The target was PhnN, the ribose 1,5-bisphosphate phosphokinase of Pantoea vagans. Its site combined an arginine-rich helical stretch, a histidine-bearing turn and several nearby loops.

Target sequence: MARLIWLTGPSGSGKDSLLDALRAAPPPRLLIAHRYITRAADAGGENHVALTETEFDRRAALGLFAVSWEAHGFRYGIGCETEQWLLRGQNVVVNGSRLHLAQAQARFGSQLLPVCLQVTPAVLAARLRQRGREDEAEIARRLARAAQPQPDGCLILNNDGALAETVCQLRQILELHQ

The binder was a nanobody, numbered here sequentially along its chain: EVQLVESGGGLVQPGGSLRLSCAASGFLISHHRMSWVRQAPGKGLEWIGEIADDGQLFYNPSLKSLVTISRDNSKNTLYLQMNSLRAEDTATYYCTAIREYSPDILEREKYWGQGTTVTVSS

This is the structural model for those sequences.
């Protein structure tokens, strides 16, 4: 059974880097969804589909989002095409929201796999210091956010090593839960 | 125009308490990650803590027992409550704002207030 990975993770876990790596070299039978957001395409660093609020409302009224929510003063949508991808036997990765996991579970049922990206604090601190773009105040901030508890029932995806190792863990999760 | 204006600083005795305010204009604090940062004389910046746009709180572990961050979205104002103040808490205290786009994104653009000075001395 094709699965939809609801990928979450605290600040600094490397979620966007993982999604970028998956898009650059996609595993077989895996699609990486773009979120629909009422945020400008060049804002916030995410590779998303930017919609005006008017365009978003029109698509919502037509039932074209499987899941939608508001956060950060923007609207977010997971497109109903993800359901068609699952029907075609494709696994799907979605940049998920921890706060809206319950909505996604209600919509996708047994096809949903909650997956939580995690980095240990020592590894995160070492990466940020080696990178040299963050001062100690920003490092302390990133570490404090990364320490927040994970949701219950979330499969852990460790991102302490190379991204290729993290991608390998993801493939193993999908093989075990088919 | 975006502005952040801190207030409530001043002289306080060791062991005392102080509440700082940061009034924001030109944007909604409910759409931003709001933070407190301090700088002691001759030292670097120290992150105190933050409140995310959804209201979730994060603190520097070394300061967590001393400080409480809160906000009032209807007044567009951020607060820092400080208790059991010590001489090493003498610093200029700044509030900052970064637009929340995703919890996983590094923000490069910050808005800063002018700061309010707290002096802890007998």
């Amino acid at each position: 059974m094709a699965r939809l990975i609801w990928l979450t993770g605290p600040s600094g876990s490397g979620k966007d880097s993982l999604l970028d790596a998956l898009r650059a070299a996609p595993p077989p039978r895996l699609l990486i969804a773009h979120r629909y957001i009422t945020r400008a395409a060049d804002a916030g660093g995410e590779n998303h589909v930017a919609l005006t609020e008017t365009e978003f409302d029109r698509r919502a009224a037509l039932g074209l989002f499987a899941v939608s929510w508001e956060a950060h003063g923007f609207r977010y949508g997971i497109g109903c095409e993800t359901e068609q991808w699952l029907l075609r036997g494709q696994n799907v990765v979605v940049n998920g929201s921890r706060l809206h996991l319950a909505q996604a579970q209600a919509r996708f049922g047994s096809q949903l796999l909650p997956v939580c990206l995690q980095v240990t604090p020592a590894v995160l601190a070492a990466r940020l210091r080696q990178r040299g773009r963050e001062d100690e105040a920003e490092i302390a901030r990133r570490l404090a956010r990364a320490a927040q508890p994970q949701p219950d029932g979330c499969l852990i995806l460790n991102n302490d090593g190379a991204l290729a190792e993290t991608v390998c863990q993801l493939r193993q999760i999908l093989e075990l839960h088919q | 125009e975006v502005q952040l204006v801190e207030s409530g600083g001043g002289l306080v005795q060791p062991g005392g308490s102080l509440r700082l305010s940061c009034a924001a204009s030109g944007f909604l604090i409910s759409h931003h990650r709001m933070s407190w940062v301090r700088q002691a004389p001759g030292k670097g910046l120290e992150w105190i803590g933050e409140i995310a746009d959804d209201g979730q709180l994060f603190y520097n572990p070394s300061l967590k027992s001393l400080v409480t961050i809160s906000r009032d979205n209807s007044k567009n104002t951020l607060y820092l409550q400080m208790n059991s103040l010590r001489a090493e808490d003498t610093a200029t205290y700044y509030c900052t704002a970064i637009r929340e786009y995703s919890p996983d994104i590094l923000e490069r653009e910050k808005y800063w207030g002018q700061g309010t000075t707290v002096t802890v001395s007998s």

The structures and binding effects described here were computed, and none was measured. Each mutant was built from and compared with the baseline, the best design up to that point.

The first mutant was D53E/F58D, in CDR2. D53 had hydrogen-bonded to target H72, and F58 had rested against target R145 and Q148. Predicted binding was weaker. No reliable pose emerged, so the contacts could not show which swap was responsible.

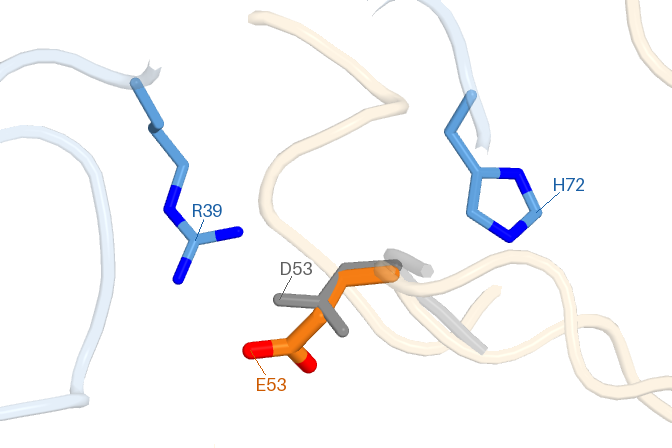
D53E near target R39 and H72, with the old binder laid onto the new pose, the old side chain gray, the new one orange and target residues blue. These views use one predicted model apiece and draw its polar contacts as dashes; the text counts only contacts that most of the models share.

In Q56F/Y59M/E100Y, the old Q56 had hydrogen-bonded to target R98, Y59 had grazed target A144, and E100 had touched target H72 and formed a salt bridge with target R145. The swaps were predicted to destabilize the complex. The new pose was uncertain, though removing an acid beside an arginine may have contributed.

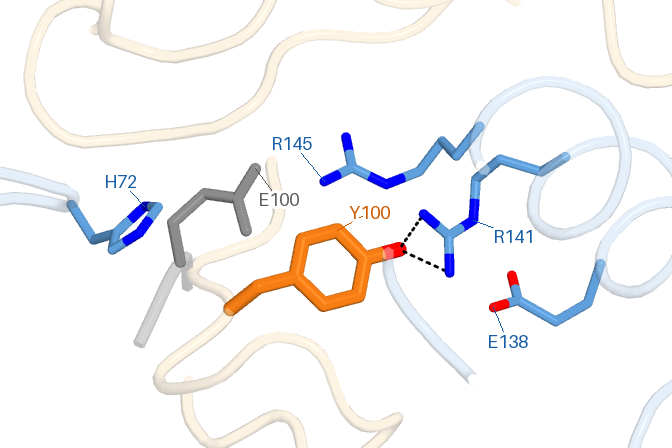
E100Y with target H72, E138, R141 and R145.

Y101L/P103S/L106R altered CDR3. Y101 had lain against target R39, A43, G44 and F74, the P103 backbone had hydrogen-bonded to target S11, and L106 had touched target R142. The combination was predicted to be harmless but no improvement, so the baseline stayed. Its contacts could not be assigned with confidence.

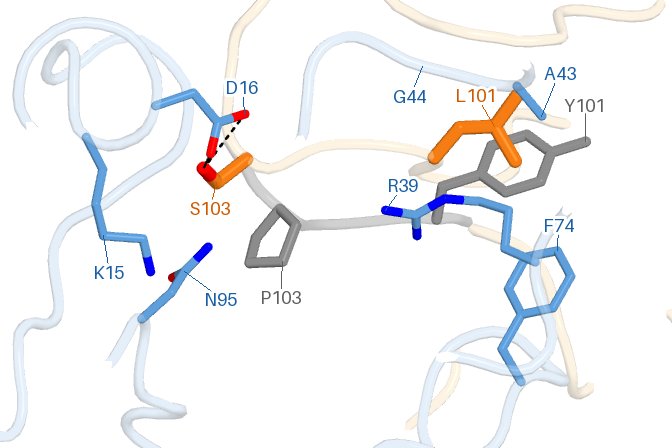
Y101L and P103S with target K15, D16, R39, F74 and N95.

Y101L/I105G paired the same tyrosine swap with removal of a side chain that had leaned on target G44 and G45. Predicted binding weakened, and the placement was too doubtful to explain why.

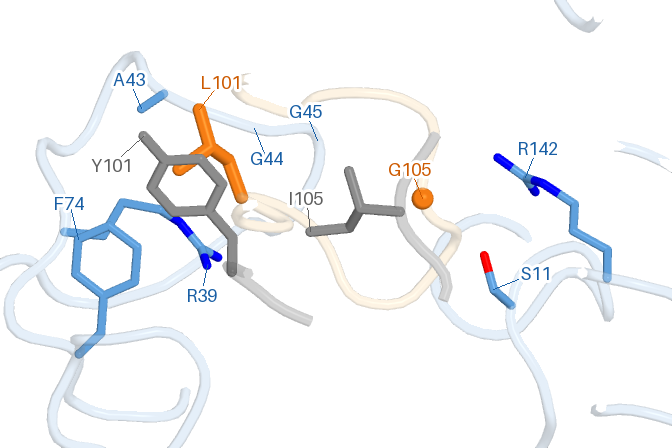
Y101L and I105G with target S11, R39, G44, G45, F74 and R142.

R99Q/Y101F removed the tyrosine's hydroxyl and replaced R99, which had hydrogen-bonded to the backbone of target H72 and touched target F74. This pair was predicted to be harmful. Without a dependable structure, the cause remained open.

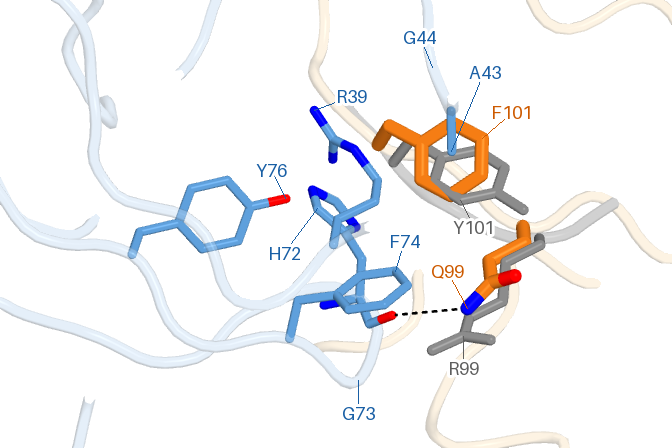
R99Q and Y101F with target R39, G44, H72 and F74.

Next came R33D/Y101L. In CDR1, R33 had pressed against target R141, close to the positive charges of both that residue and target R145. Predicted binding was far stronger, and this mutant became the baseline. D33 formed salt bridges with both arginines and a hydrogen bond with target H72. L101 kept contact with target R39 and F74, adding a backbone hydrogen bond to the former. Turning repulsion into attraction was the likeliest explanation, since earlier mutants carrying Y101L had brought no gain, but R33D was not tested alone.

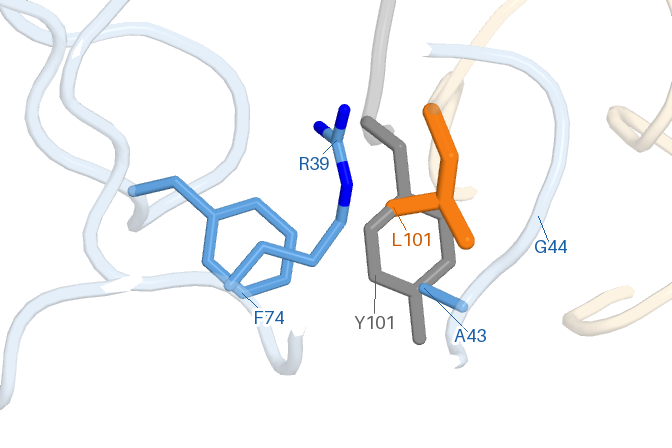
Y101L with target R39, A43, G44 and F74.

H31N/I105G was built on this baseline, where H31 of CDR1 had touched target H72 and G73, and I105 had touched target G44. Predicted binding was about the same, and neither swap was kept. N31 preserved the histidine's contacts, and the G105 backbone hydrogen-bonded to target R142. Losses elsewhere, including a hydrogen bond from binder S102 to target D16, may have offset the gains.

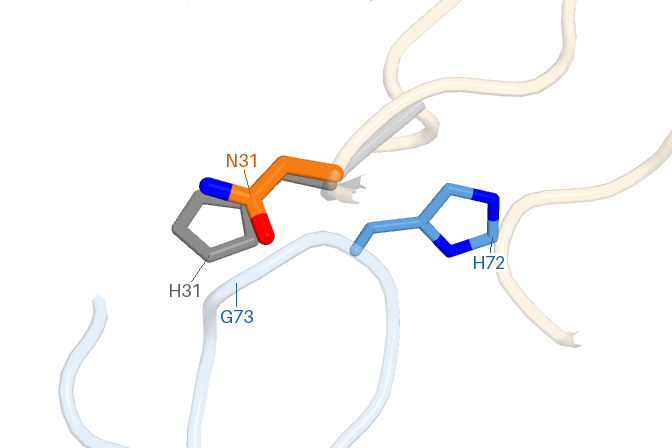
H31N beside target H72 and G73.

H31N/P103S/R108Y combined that CDR1 swap with changes in CDR3. P103 had only brushed target S11, G12, D16 and R142, while R108 had lacked a steady partner. These swaps were predicted to stabilize the complex, and all were carried forward. N31 again touched target H72 and G73, S103 hydrogen-bonded to target D16 and N95, and Y108 hydrogen-bonded to target E134 while lying against target R142. Hydroxyl groups plausibly put underused positions to work, although no swap could be credited separately.

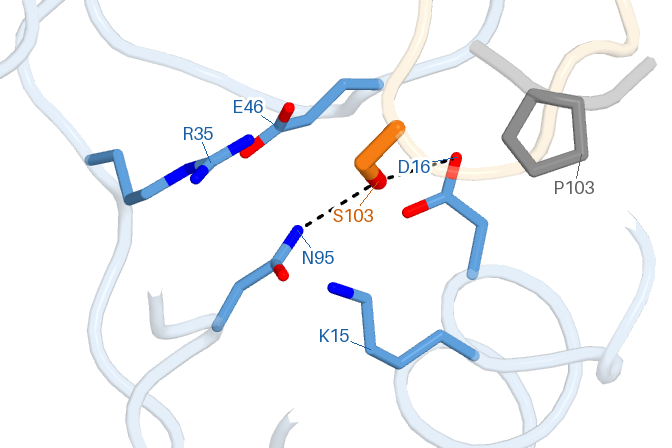
P103S with target K15, D16, R35, E46 and N95, the old binder overlaid on the new pose.

I105G was then made alone. Here the isoleucine had contacted target S11 and R142, with a backbone hydrogen bond to target R131. The swap was predicted to be helpful and joined the baseline. The G105 backbone hydrogen-bonded to target R142, and binder D104 gained a backbone-to-backbone hydrogen bond with target G12. Glycine permits conformations that isoleucine resists, which may have let the loop settle. Any benefit apparently depended on the surrounding sequence, given the earlier mutants with this swap.

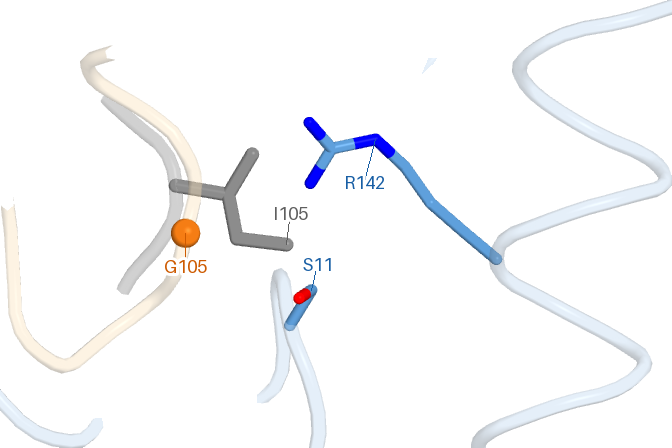
I105G with target S11 and R142.

Y108W replaced the tyrosine that had hydrogen-bonded to target E134 and rested on target R142. Predicted binding was weaker. W108 merely skimmed target R133, E134, E138 and R142, suggesting that a larger ring could not substitute for tyrosine's fit and hydroxyl.

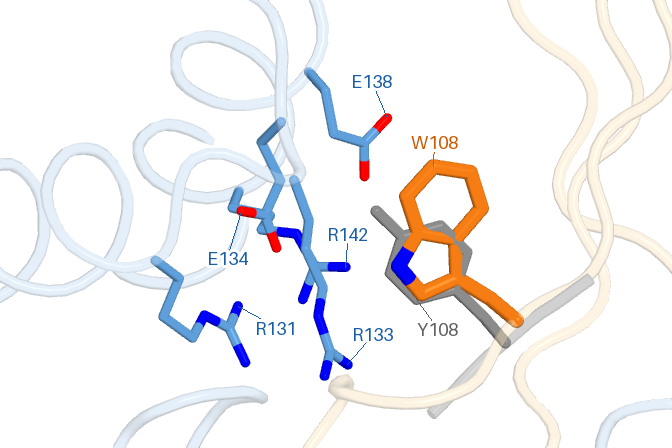
Y108W with target R131, R133, E134, E138 and R142.

In D53Y/R99D/E107S, the old D53 and R99 had both hydrogen-bonded to the backbone of target H72, and E107 had touched target G44. The mutant was predicted to destabilize the complex. Y53 lay against target A71, H72 and L99, but D99 had no lasting contact and S107 scarcely reached target G44. Binder N31 also lost target H72 and G73, so disruption around this turn was a plausible cause.

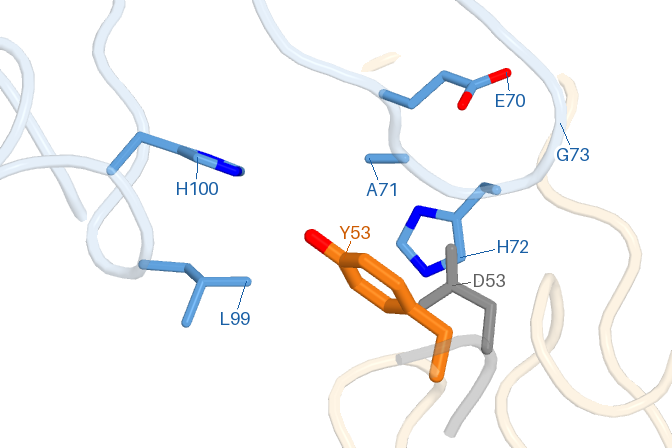
D53Y with target A71, H72, G73 and L99.

D33Q changed only the aspartate that had paired with target R141 and R145 and hydrogen-bonded to target H72. It was predicted to be harmful. Q33 still hydrogen-bonded to both arginines, but the salt bridges and the histidine contact disappeared. This isolated swap suggested that a short, negatively charged side chain suited the position better than a neutral polar one.

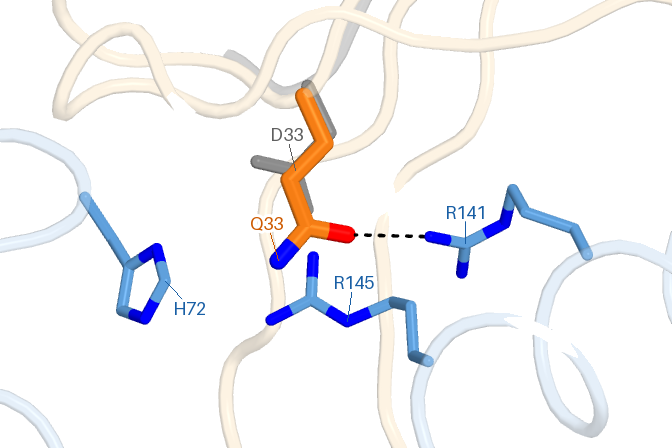
D33Q with target H72, R141 and R145.

L101D/S102T followed. L101 had touched target F74 and hydrogen-bonded through its backbone to target R39, while S102 had made only glancing contacts with target D16, R39, G44 and G45. Predicted binding came out weaker. D101 gained a salt bridge with target R39 but left target F74 and sat near the acidic target residues D16 and E46. T102 hardly engaged. Repulsion and lost hydrophobic contact may have outweighed the new bridge.

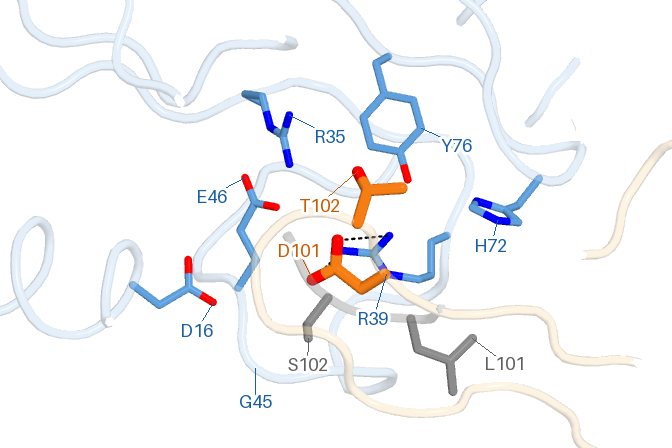
L101D and S102T with target D16, R39, E46, H72 and Y76.

D104F/L106D replaced D104, which had sat against the like-charged target D16 while bonding to the backbone of target G12, and L106, which had held target R131 through packing and a backbone hydrogen bond. The pair was predicted to destabilize the complex. F104 kept its backbone bond and contacted target K15, D16, L19, E46 and N95. D106 formed a salt bridge with target R131 but itself lay near target D16. Binder S103 and Y108 lost their hydrogen bonds to target D16 and E134, respectively, which may have cost more than was gained.

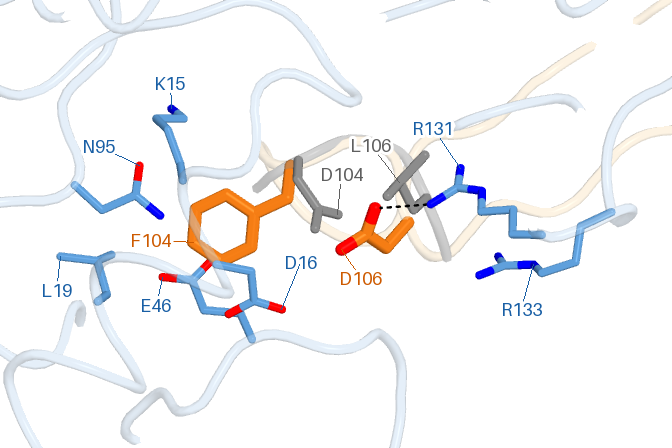
D104F and L106D with target K15, D16, N95, R131 and R133.

D104H/L106E/K110Y changed the same positions along with K110, which had formed a salt bridge with target E138. Predicted binding was weaker than the baseline's. H104 hydrogen-bonded to target D16 and N95, E106 paired with target R131 and R133, and Y110 hydrogen-bonded to target D135. However, the bridge to target E138 was gone, and binder S103 and Y108 lost the same bonds as before. The new contacts may have displaced more valuable ones.

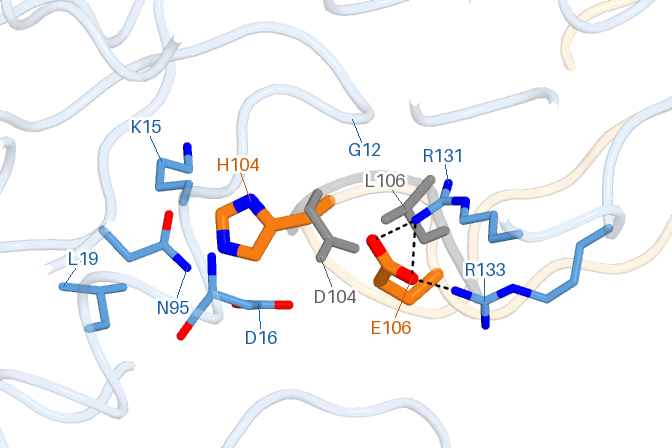
D104H and L106E with target G12, D16, N95, R131 and R133.

The best design overall carried H31N/R33D/Y101L/P103S/I105G/R108Y, and its predicted binding was far stronger than the starting design's, with a confidently modelled interface.

Final sequence: EVQLVESGGGLVQPGGSLRLSCAASGFLISNHDMSWVRQAPGKGLEWIGEIADDGQLFYNPSLKSLVTISRDNSKNTLYLQMNSLRAEDTATYYCTAIRELSSDGLEYEKYWGQGTTVTVSS

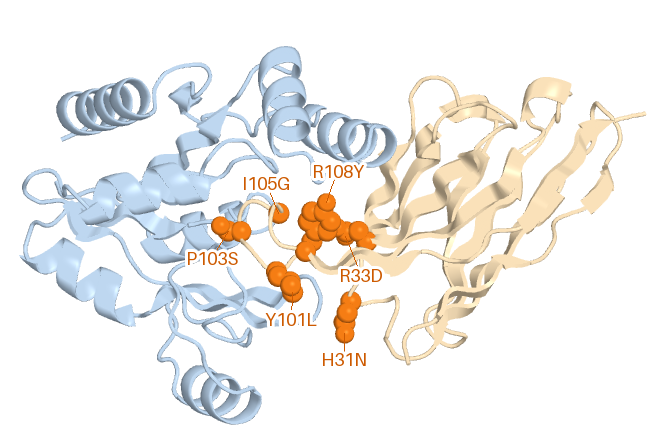
The final complex, with the target pale blue, the binder pale orange and side chains that differ from the start as orange spheres.

Taken together, the predictions favored acidic binder residues facing target R141 and R145, with aspartate at 33 alongside the unchanged E50. Binder N31, D53, R99 and E100 surrounded target H72, while W47 and F58 supplied aromatic packing along the helical stretch. In CDR3, the favored combination had leucine at 101 against target F74, a small hydrogen-bonding serine at 103, flexible glycine at 105 and tyrosine at 108, with D104, L106 and K110 retained.

The predictions argued against arginine or glutamine at binder position 33 and tryptophan at 108. Less directly, because these came in combinations, they disfavored acids at 99, 101 or 106 and rings at 104. Even a new salt bridge brought no predicted gain in the mutants that disturbed the established CDR3 hydrogen bonds.